# Shaping a nanobody against an LprI-like domain

The target is the lysozyme inhibitor LprI-like N-terminal domain-containing protein from Sphingomonadales.

Target sequence: MIAVLLLLLAQPDANAAAATEALDDCADPQAQQEMNRCAYLDFQSADAALNEEWATTVAAMKAADAEIDREYDQQPGHYETLLEGQRAWLKYRDAQCLMESFEARGGSMQPMLENFCMTYLTELRIQQLRLMTAGPER

Starting nanobody, the first template, numbered sequentially along its chain: EVQLVESGGGLVQPGRSLTLSCAASGSIPDSQPMGWYRQAPGKQRELVAAIGRSGTGYADSVKGRFTISRDNAKNSIYLQMNSLRPEDTALYYCARYIPPPDGSPYWGQGTQVTVSS

Here is the predicted structure of the unmutated complex.
Amino acid sequence: MIAVLLLLLAQPDANAAAATEALDDCADPQAQQEMNRCAYLDFQSADAALNEEWATTVAAMKAADAEIDREYDQQPGHYETLLEGQRAWLKYRDAQCLMESFEARGGSMQPMLENFCMTYLTELRIQQLRLMTAGPER
Amino acid sequence: EVQLVESGGGLVQPGRSLTLSCAASGSIPDSQPMGWYRQAPGKQRELVAAIGRSGTGYADSVKGRFTISRDNAKNSIYLQMNSLRPEDTALYYCARYIPPPDGSPYWGQGTQVTVSS
């Protein structure tokens, strides 16, 4: 009989503590593998900020859609159009940043270069989305 | 538009050091990745060092010898080149790693580094 009790001793708190310590290593990374990981974590932070801004932008576009007089206006709604644009932008971001990483194709810094690009384009997109909800008085 | 101007090149003997400077005419955000490129006669342009908000990286051919750094107060990035070899002879460019959307020039005219005995 295989002992199943070993699976019950998993320690999710130890995994969370290890992840927190890995983030602390990004204050002064010394090896390329550390810098590659830190660039990825920086992108993850930018991507999370994009998701927060996306939720705000979506709510504003759905509110704008509620004001459309559909008796006289049959164009696509604001939200539907925004979503199509965001999906195309995501494909663009991924392809463009892979291409930018080819400056170090096969080299040890290639993942870092890709994530530098991912972060930069993601932060530009956050600003574009903010501008879509900015009024003249904001 | 923000312009980039490279300086610090010259003729040096193998084993010596040089510091290249890249002065920007305005502020470069931390989110704008920057790089040093080089091109030797008859060769493809090579990215030798990159700097972003979260770290730095180097081509394998220069790792351990070159160091990229940034001084935001001076709107400048630097390339410290140690243990120079004849193979490091090239025209060196400072550039934005990703072209800016406002049409600013991608890179400047470059600075020549010649390593010869």

Every structure and every shift in binding described here comes from computation, not from measurement.

## CDR1 and CDR2 along the target's helices

According to the prediction, G52→V in CDR2 makes the binder far worse at holding the target. The glycine only grazes the target's F116, and the variant cannot be placed reliably. Valine branches right beside the backbone, so it may crowd this spot or strain the loop.

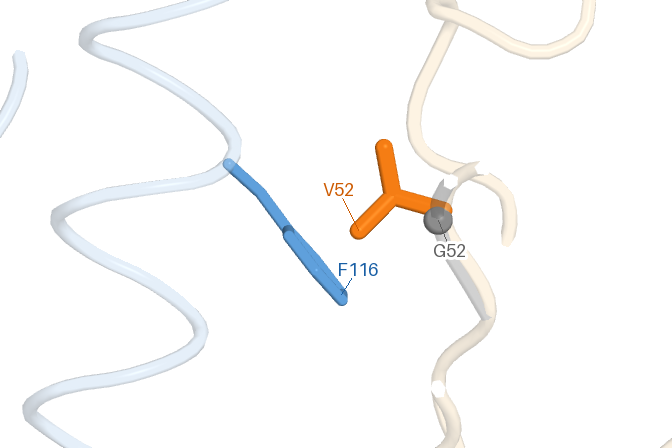
G52→V is laid onto the earlier design's pose beside target F116, with the old residue in gray, the new one in orange and the target in blue. Here and below, any dashes link polar atoms that lie close in one sampled model; the text counts only contacts that most of the models share.

The S31→D + S54→G variant is predicted to bind less strongly than the template. The binder's S31, in CDR1, lies at the edge of target Y120 and E123, while its S54, in CDR2, rests on target C38. No dependable pose emerges. Aspartate might repel E123, and glycine might forfeit the C38 contact, but the effects cannot be separated.

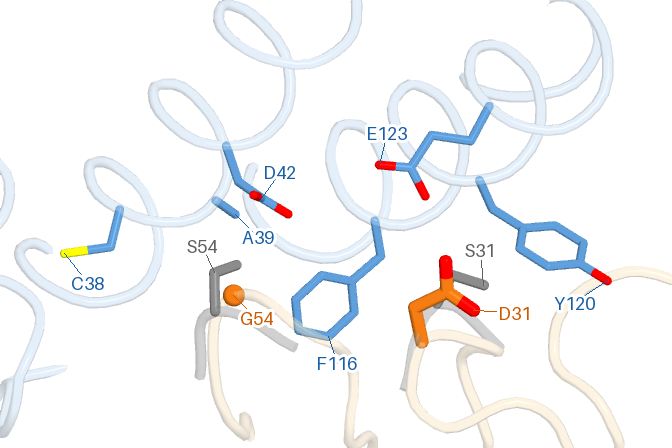
S31→D + S54→G is shown with target C38, D42, F116, Y120 and E123.

Set against the template, S31→H + A50→W is judged far worse in computed binding. The binder's A50, in CDR2, lightly touches target M112 and L113, and the variant's position is uncertain. Tryptophan may be too large for that space, although the histidine could share the blame.

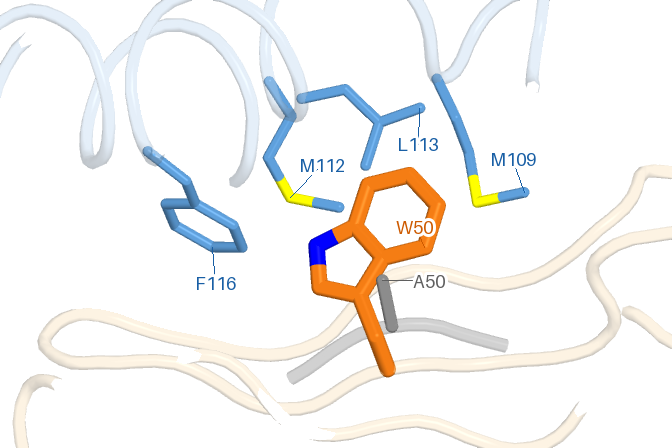
A50→W is shown with target M109, M112, L113 and F116.

If S31→A is introduced alone, the predicted verdict is essentially no change. Alanine brushes target Y120 and E123 just as serine does. The hydroxyl therefore seems dispensable: if position 31 contributes to the preceding losses, the likelier cause is what aspartate or histidine adds.

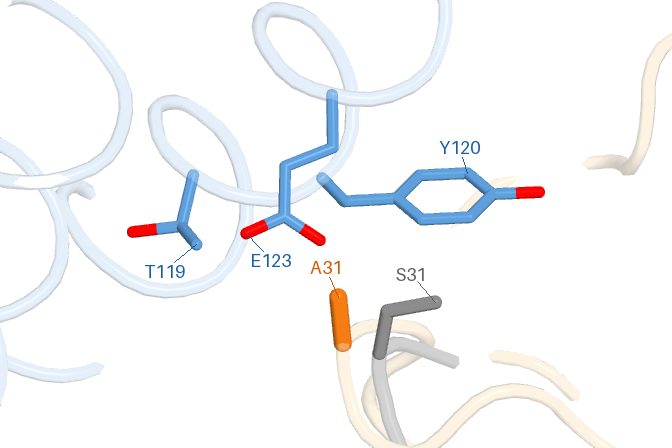
S31→A is shown with target T119, Y120 and E123.

For the binder carrying R53→S, the modelled association is disfavored relative to the template. This CDR2 arginine forms salt bridges with target D42 and E123. The variant has no trustworthy pose, but a short, neutral serine cannot supply that charge pairing, which plausibly explains the loss.

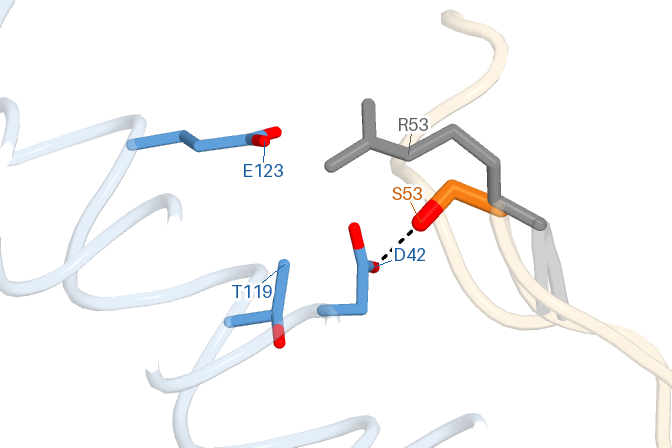
R53→S is shown with target D42, T119 and E123.

R53→K + G57→R is predicted to leave the binder with a far weaker hold. Lysine keeps the charge but lacks arginine's reach and broad hydrogen-bonding tip. The binder's G57 skims target Q32, M109 and M112, where an arginine may not fit. With no reliable pose, either mutation could be responsible, and the starting design remains the template.

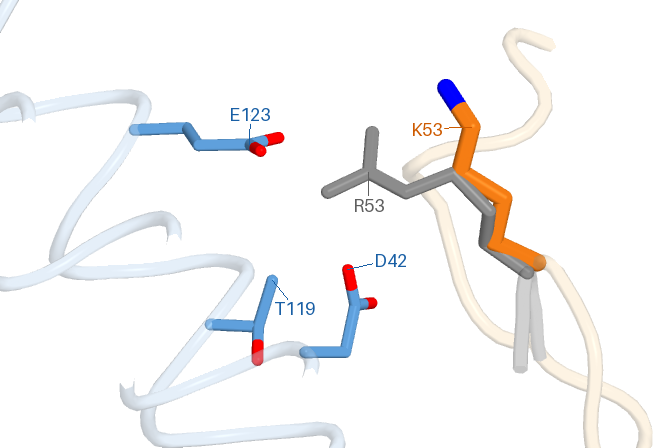
R53→K is laid onto the earlier design's pose beside target D42, T119 and E123.

The G52→Q variant is expected to bind more strongly than the template. Where glycine hardly reaches the target, glutamine packs against F116 and T119 and hydrogen-bonds to the F116 backbone. Elsewhere, the backbone of binder Y58 gains a hydrogen bond to target Q32, while binder R53 loses its salt bridge to target D42. Unlike valine, glutamine is slender near the backbone, which may let it thread out to a polar partner. This variant becomes the template.

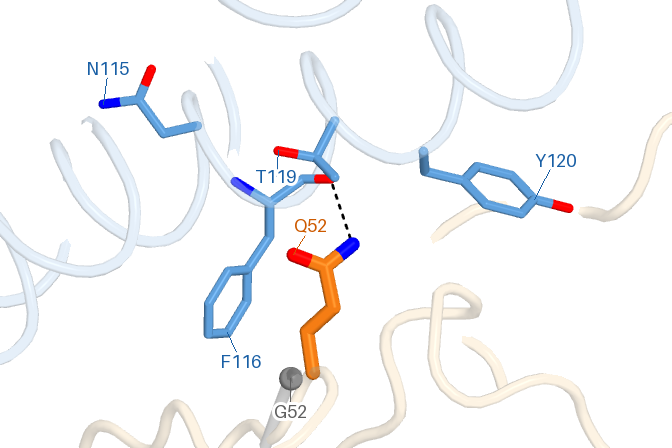
G52→Q is shown with target N115, F116, T119 and Y120.

## CDR3 and the middle of CDR2

Compared with the new template, T56→V + I98→W is judged about equivalent in predicted binding. In CDR2, valine turns threonine's glancing contact with target M35 into packing. In CDR3, tryptophan keeps isoleucine's contact with target E100 but trades C117 and Y120 for Q96. Binder Y37 also settles against target E103. Gains and losses may cancel, and neither mutation is kept.

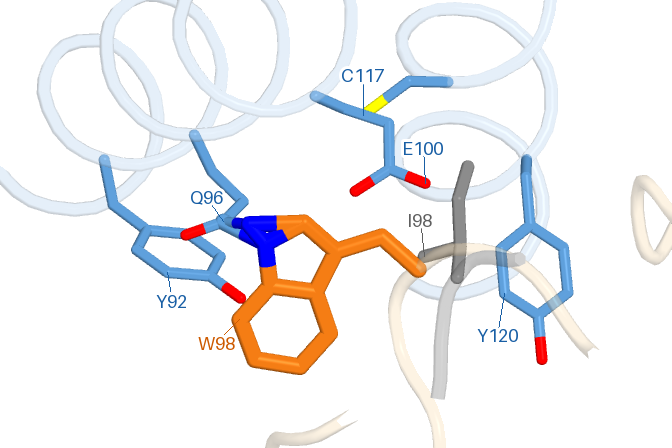
I98→W is shown with target Y92, Q96, E100, C117 and Y120.

With G55→K + G57→A introduced, the computed verdict is little change. Both CDR2 glycines make only marginal contact. The lysine lies against target C38 and F116 and forms a salt bridge with D42, while the alanine meets target M109 and M112. Target Q32 swaps its hydrogen bond from the binder's Y58 backbone to its K63. The added contacts do not explain the flat result, though stripping water from a lysine may offset them. The template stays.

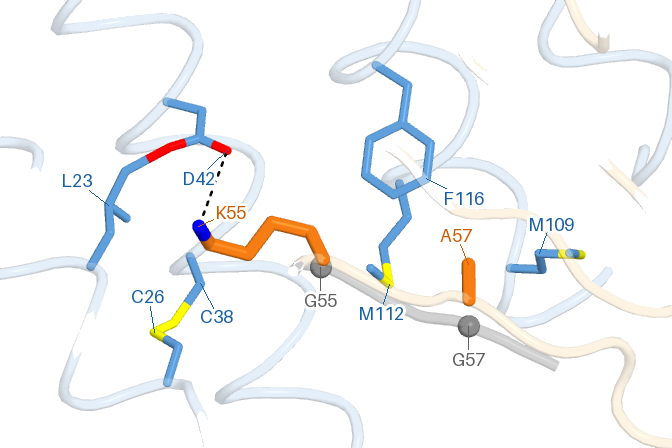
G55→K + G57→A is shown with target C38, D42, M109, M112 and F116.

For the binder carrying P101→Y, predicted association is roughly on par with the template. This CDR3 proline grazes target Y120, whereas tyrosine leans on target L124. That contact appears to add little, and the proline is retained.

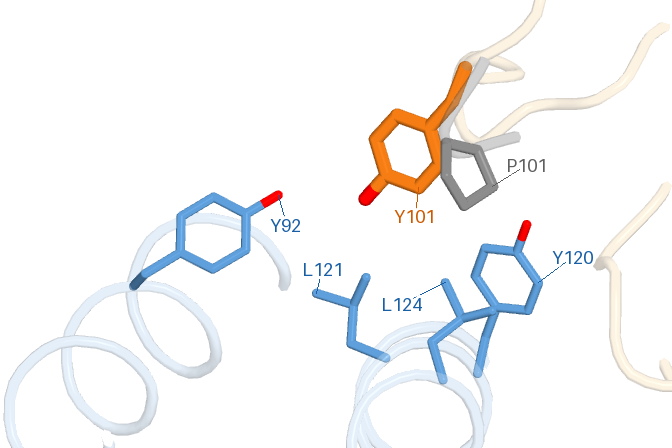
P101→Y is shown with target Y92, Y120, L121 and L124.

## Around the target's Y120 and M35

The prediction is that Q32→L + Y58→D makes the binder far better at holding the target. In CDR1, leucine gives up glutamine's hydrogen bond to target Y120 but still packs against it. In CDR2, aspartate preserves the backbone hydrogen bond that tyrosine makes to the target's own Q32. In the framework, Y37 gains packing and a hydrogen bond with target E103, and D60 gains a hydrogen bond to the backbone of target S108.

A nonpolar leucine may suit the Y120 ring better, or the whole binder may sit more snugly. Neither mutation is tested alone, so the credit belongs to the pair, and both enter the template.

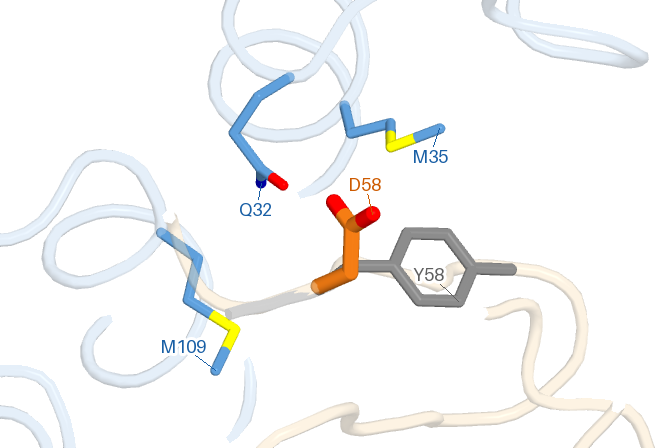
Y58→D is shown with target Q32, M35 and M109.

The G55→I variant binds more strongly than this template in the prediction. Glycine offers only a faint touch on target F116, while isoleucine nestles among M35, C38, A39, M112 and F116. The gain comes even though binder Y37 loses its contacts with target E103. This patch is nonpolar, which probably suits isoleucine better than the earlier lysine, although that variant has another mutation and a different template. G55→I is carried forward.

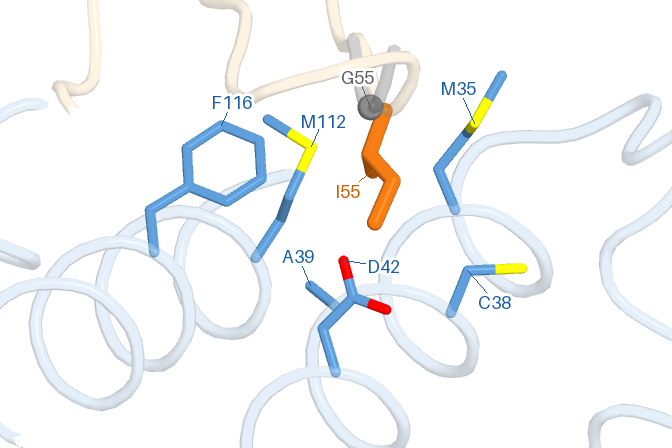
G55→I is shown with target M35, C38, A39, D42, M112 and F116.

## Around the target's E100 and F116

Weighed against the template, Y97→W comes out about equal in modelled binding. The CDR3 tyrosine rests on target E100 and hydrogen-bonds to its backbone. Tryptophan also packs against and hydrogen-bonds to E100, and it extends to target E103 and L113. Either aromatic seems adequate despite the difference in coverage, and tyrosine stays.

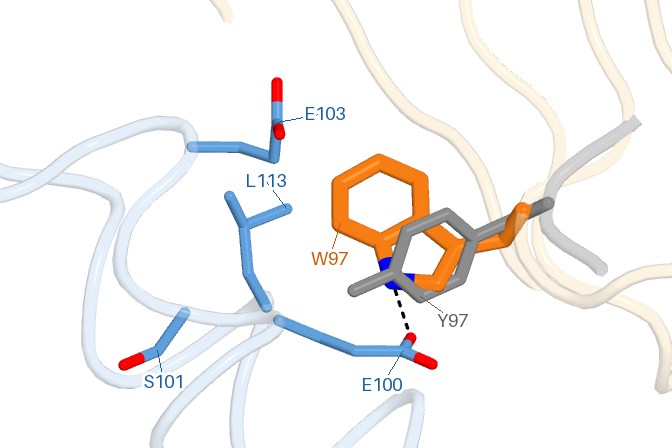
Y97→W is shown with target E100, S101, E103 and L113.

If Q52→Y is introduced, the expected result is impaired binding. Tyrosine still lies against target F116 and T119, but the hydrogen bond to the F116 backbone disappears. This suggests that packing alone does not account for glutamine's value, and the template is unchanged.

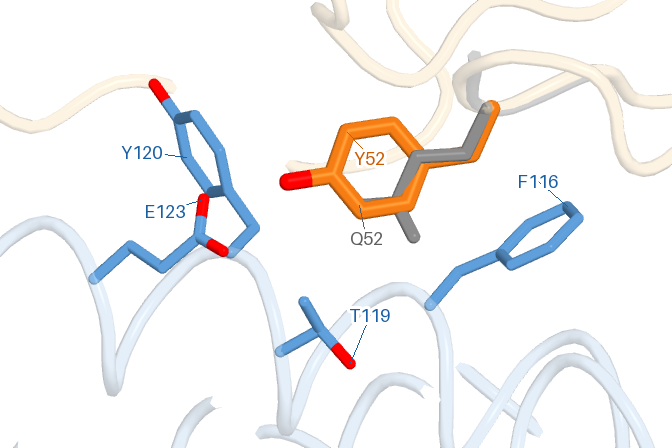
Q52→Y is shown with target F116, T119, Y120 and E123.

For the binder carrying Q52→R + T56→A, computed association is less favorable than for the template. Arginine keeps the packing against target F116 and T119 and adds salt bridges to D42 and E123, yet it too loses the backbone hydrogen bond. Alanine, like threonine, only skims target M35 and M112, and it no longer reaches target Q32. The missing bond would fit the tyrosine result, but T56→A may also contribute. Neither mutation is kept.

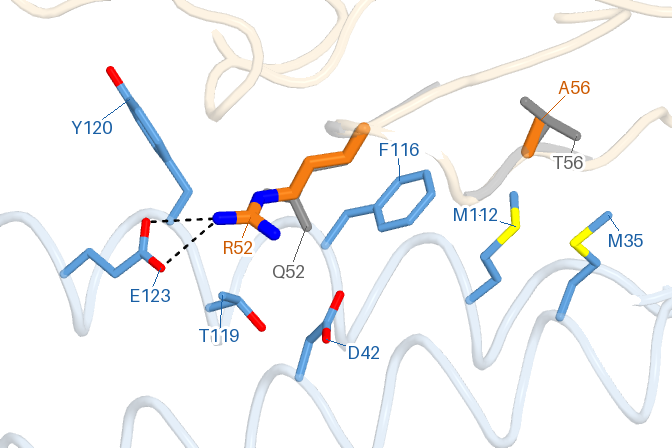
Q52→R + T56→A is shown with target M35, D42, M112, F116, T119 and E123.

## The interface as a whole

The best design overall carries Q32→L + G52→Q + G55→I + Y58→D. It is predicted to bind far better than the start, and its interface is modelled with confidence.

Final sequence: EVQLVESGGGLVQPGRSLTLSCAASGSIPDSLPMGWYRQAPGKQRELVAAIQRSITGDADSVKGRFTISRDNAKNSIYLQMNSLRPEDTALYYCARYIPPPDGSPYWGQGTQVTVSS

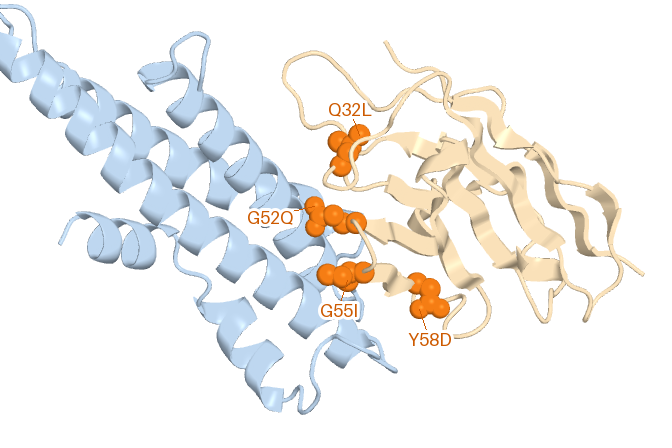
The final complex is shown with the target in pale blue, the binder in pale orange and the side chains that differ from the start as orange spheres.

The predictions favor a binder that covers the target's helical surface around M35, F116 and Y120, pairing nonpolar packing with well-placed polar groups. In CDR2, that means glutamine at 52 to reach the target's F116 backbone, a hydrophobic residue such as isoleucine at 55, and arginine at 53 opposite target E123. In CDR1, L32 and P33 cover target Y120, with L32 favored as a pair with the binder's D58.

Supporting contacts come from an aromatic residue at binder position 97, against target E100, and from the framework. There, L47 rests on target E103, M109 and L113, while D60 and K63 hydrogen-bond to target S108, although no variant tests these framework positions.

The predictions disfavor valine or tyrosine at binder position 52 and serine at 53. With less certainty, because each comes with a second mutation, they also argue against tryptophan at 50 and arginine at 52 or 57. Extra bulk at the tested CDR3 positions brings no clear predicted gain. What they favor most consistently is a side chain whose shape and polarity match the patch it faces.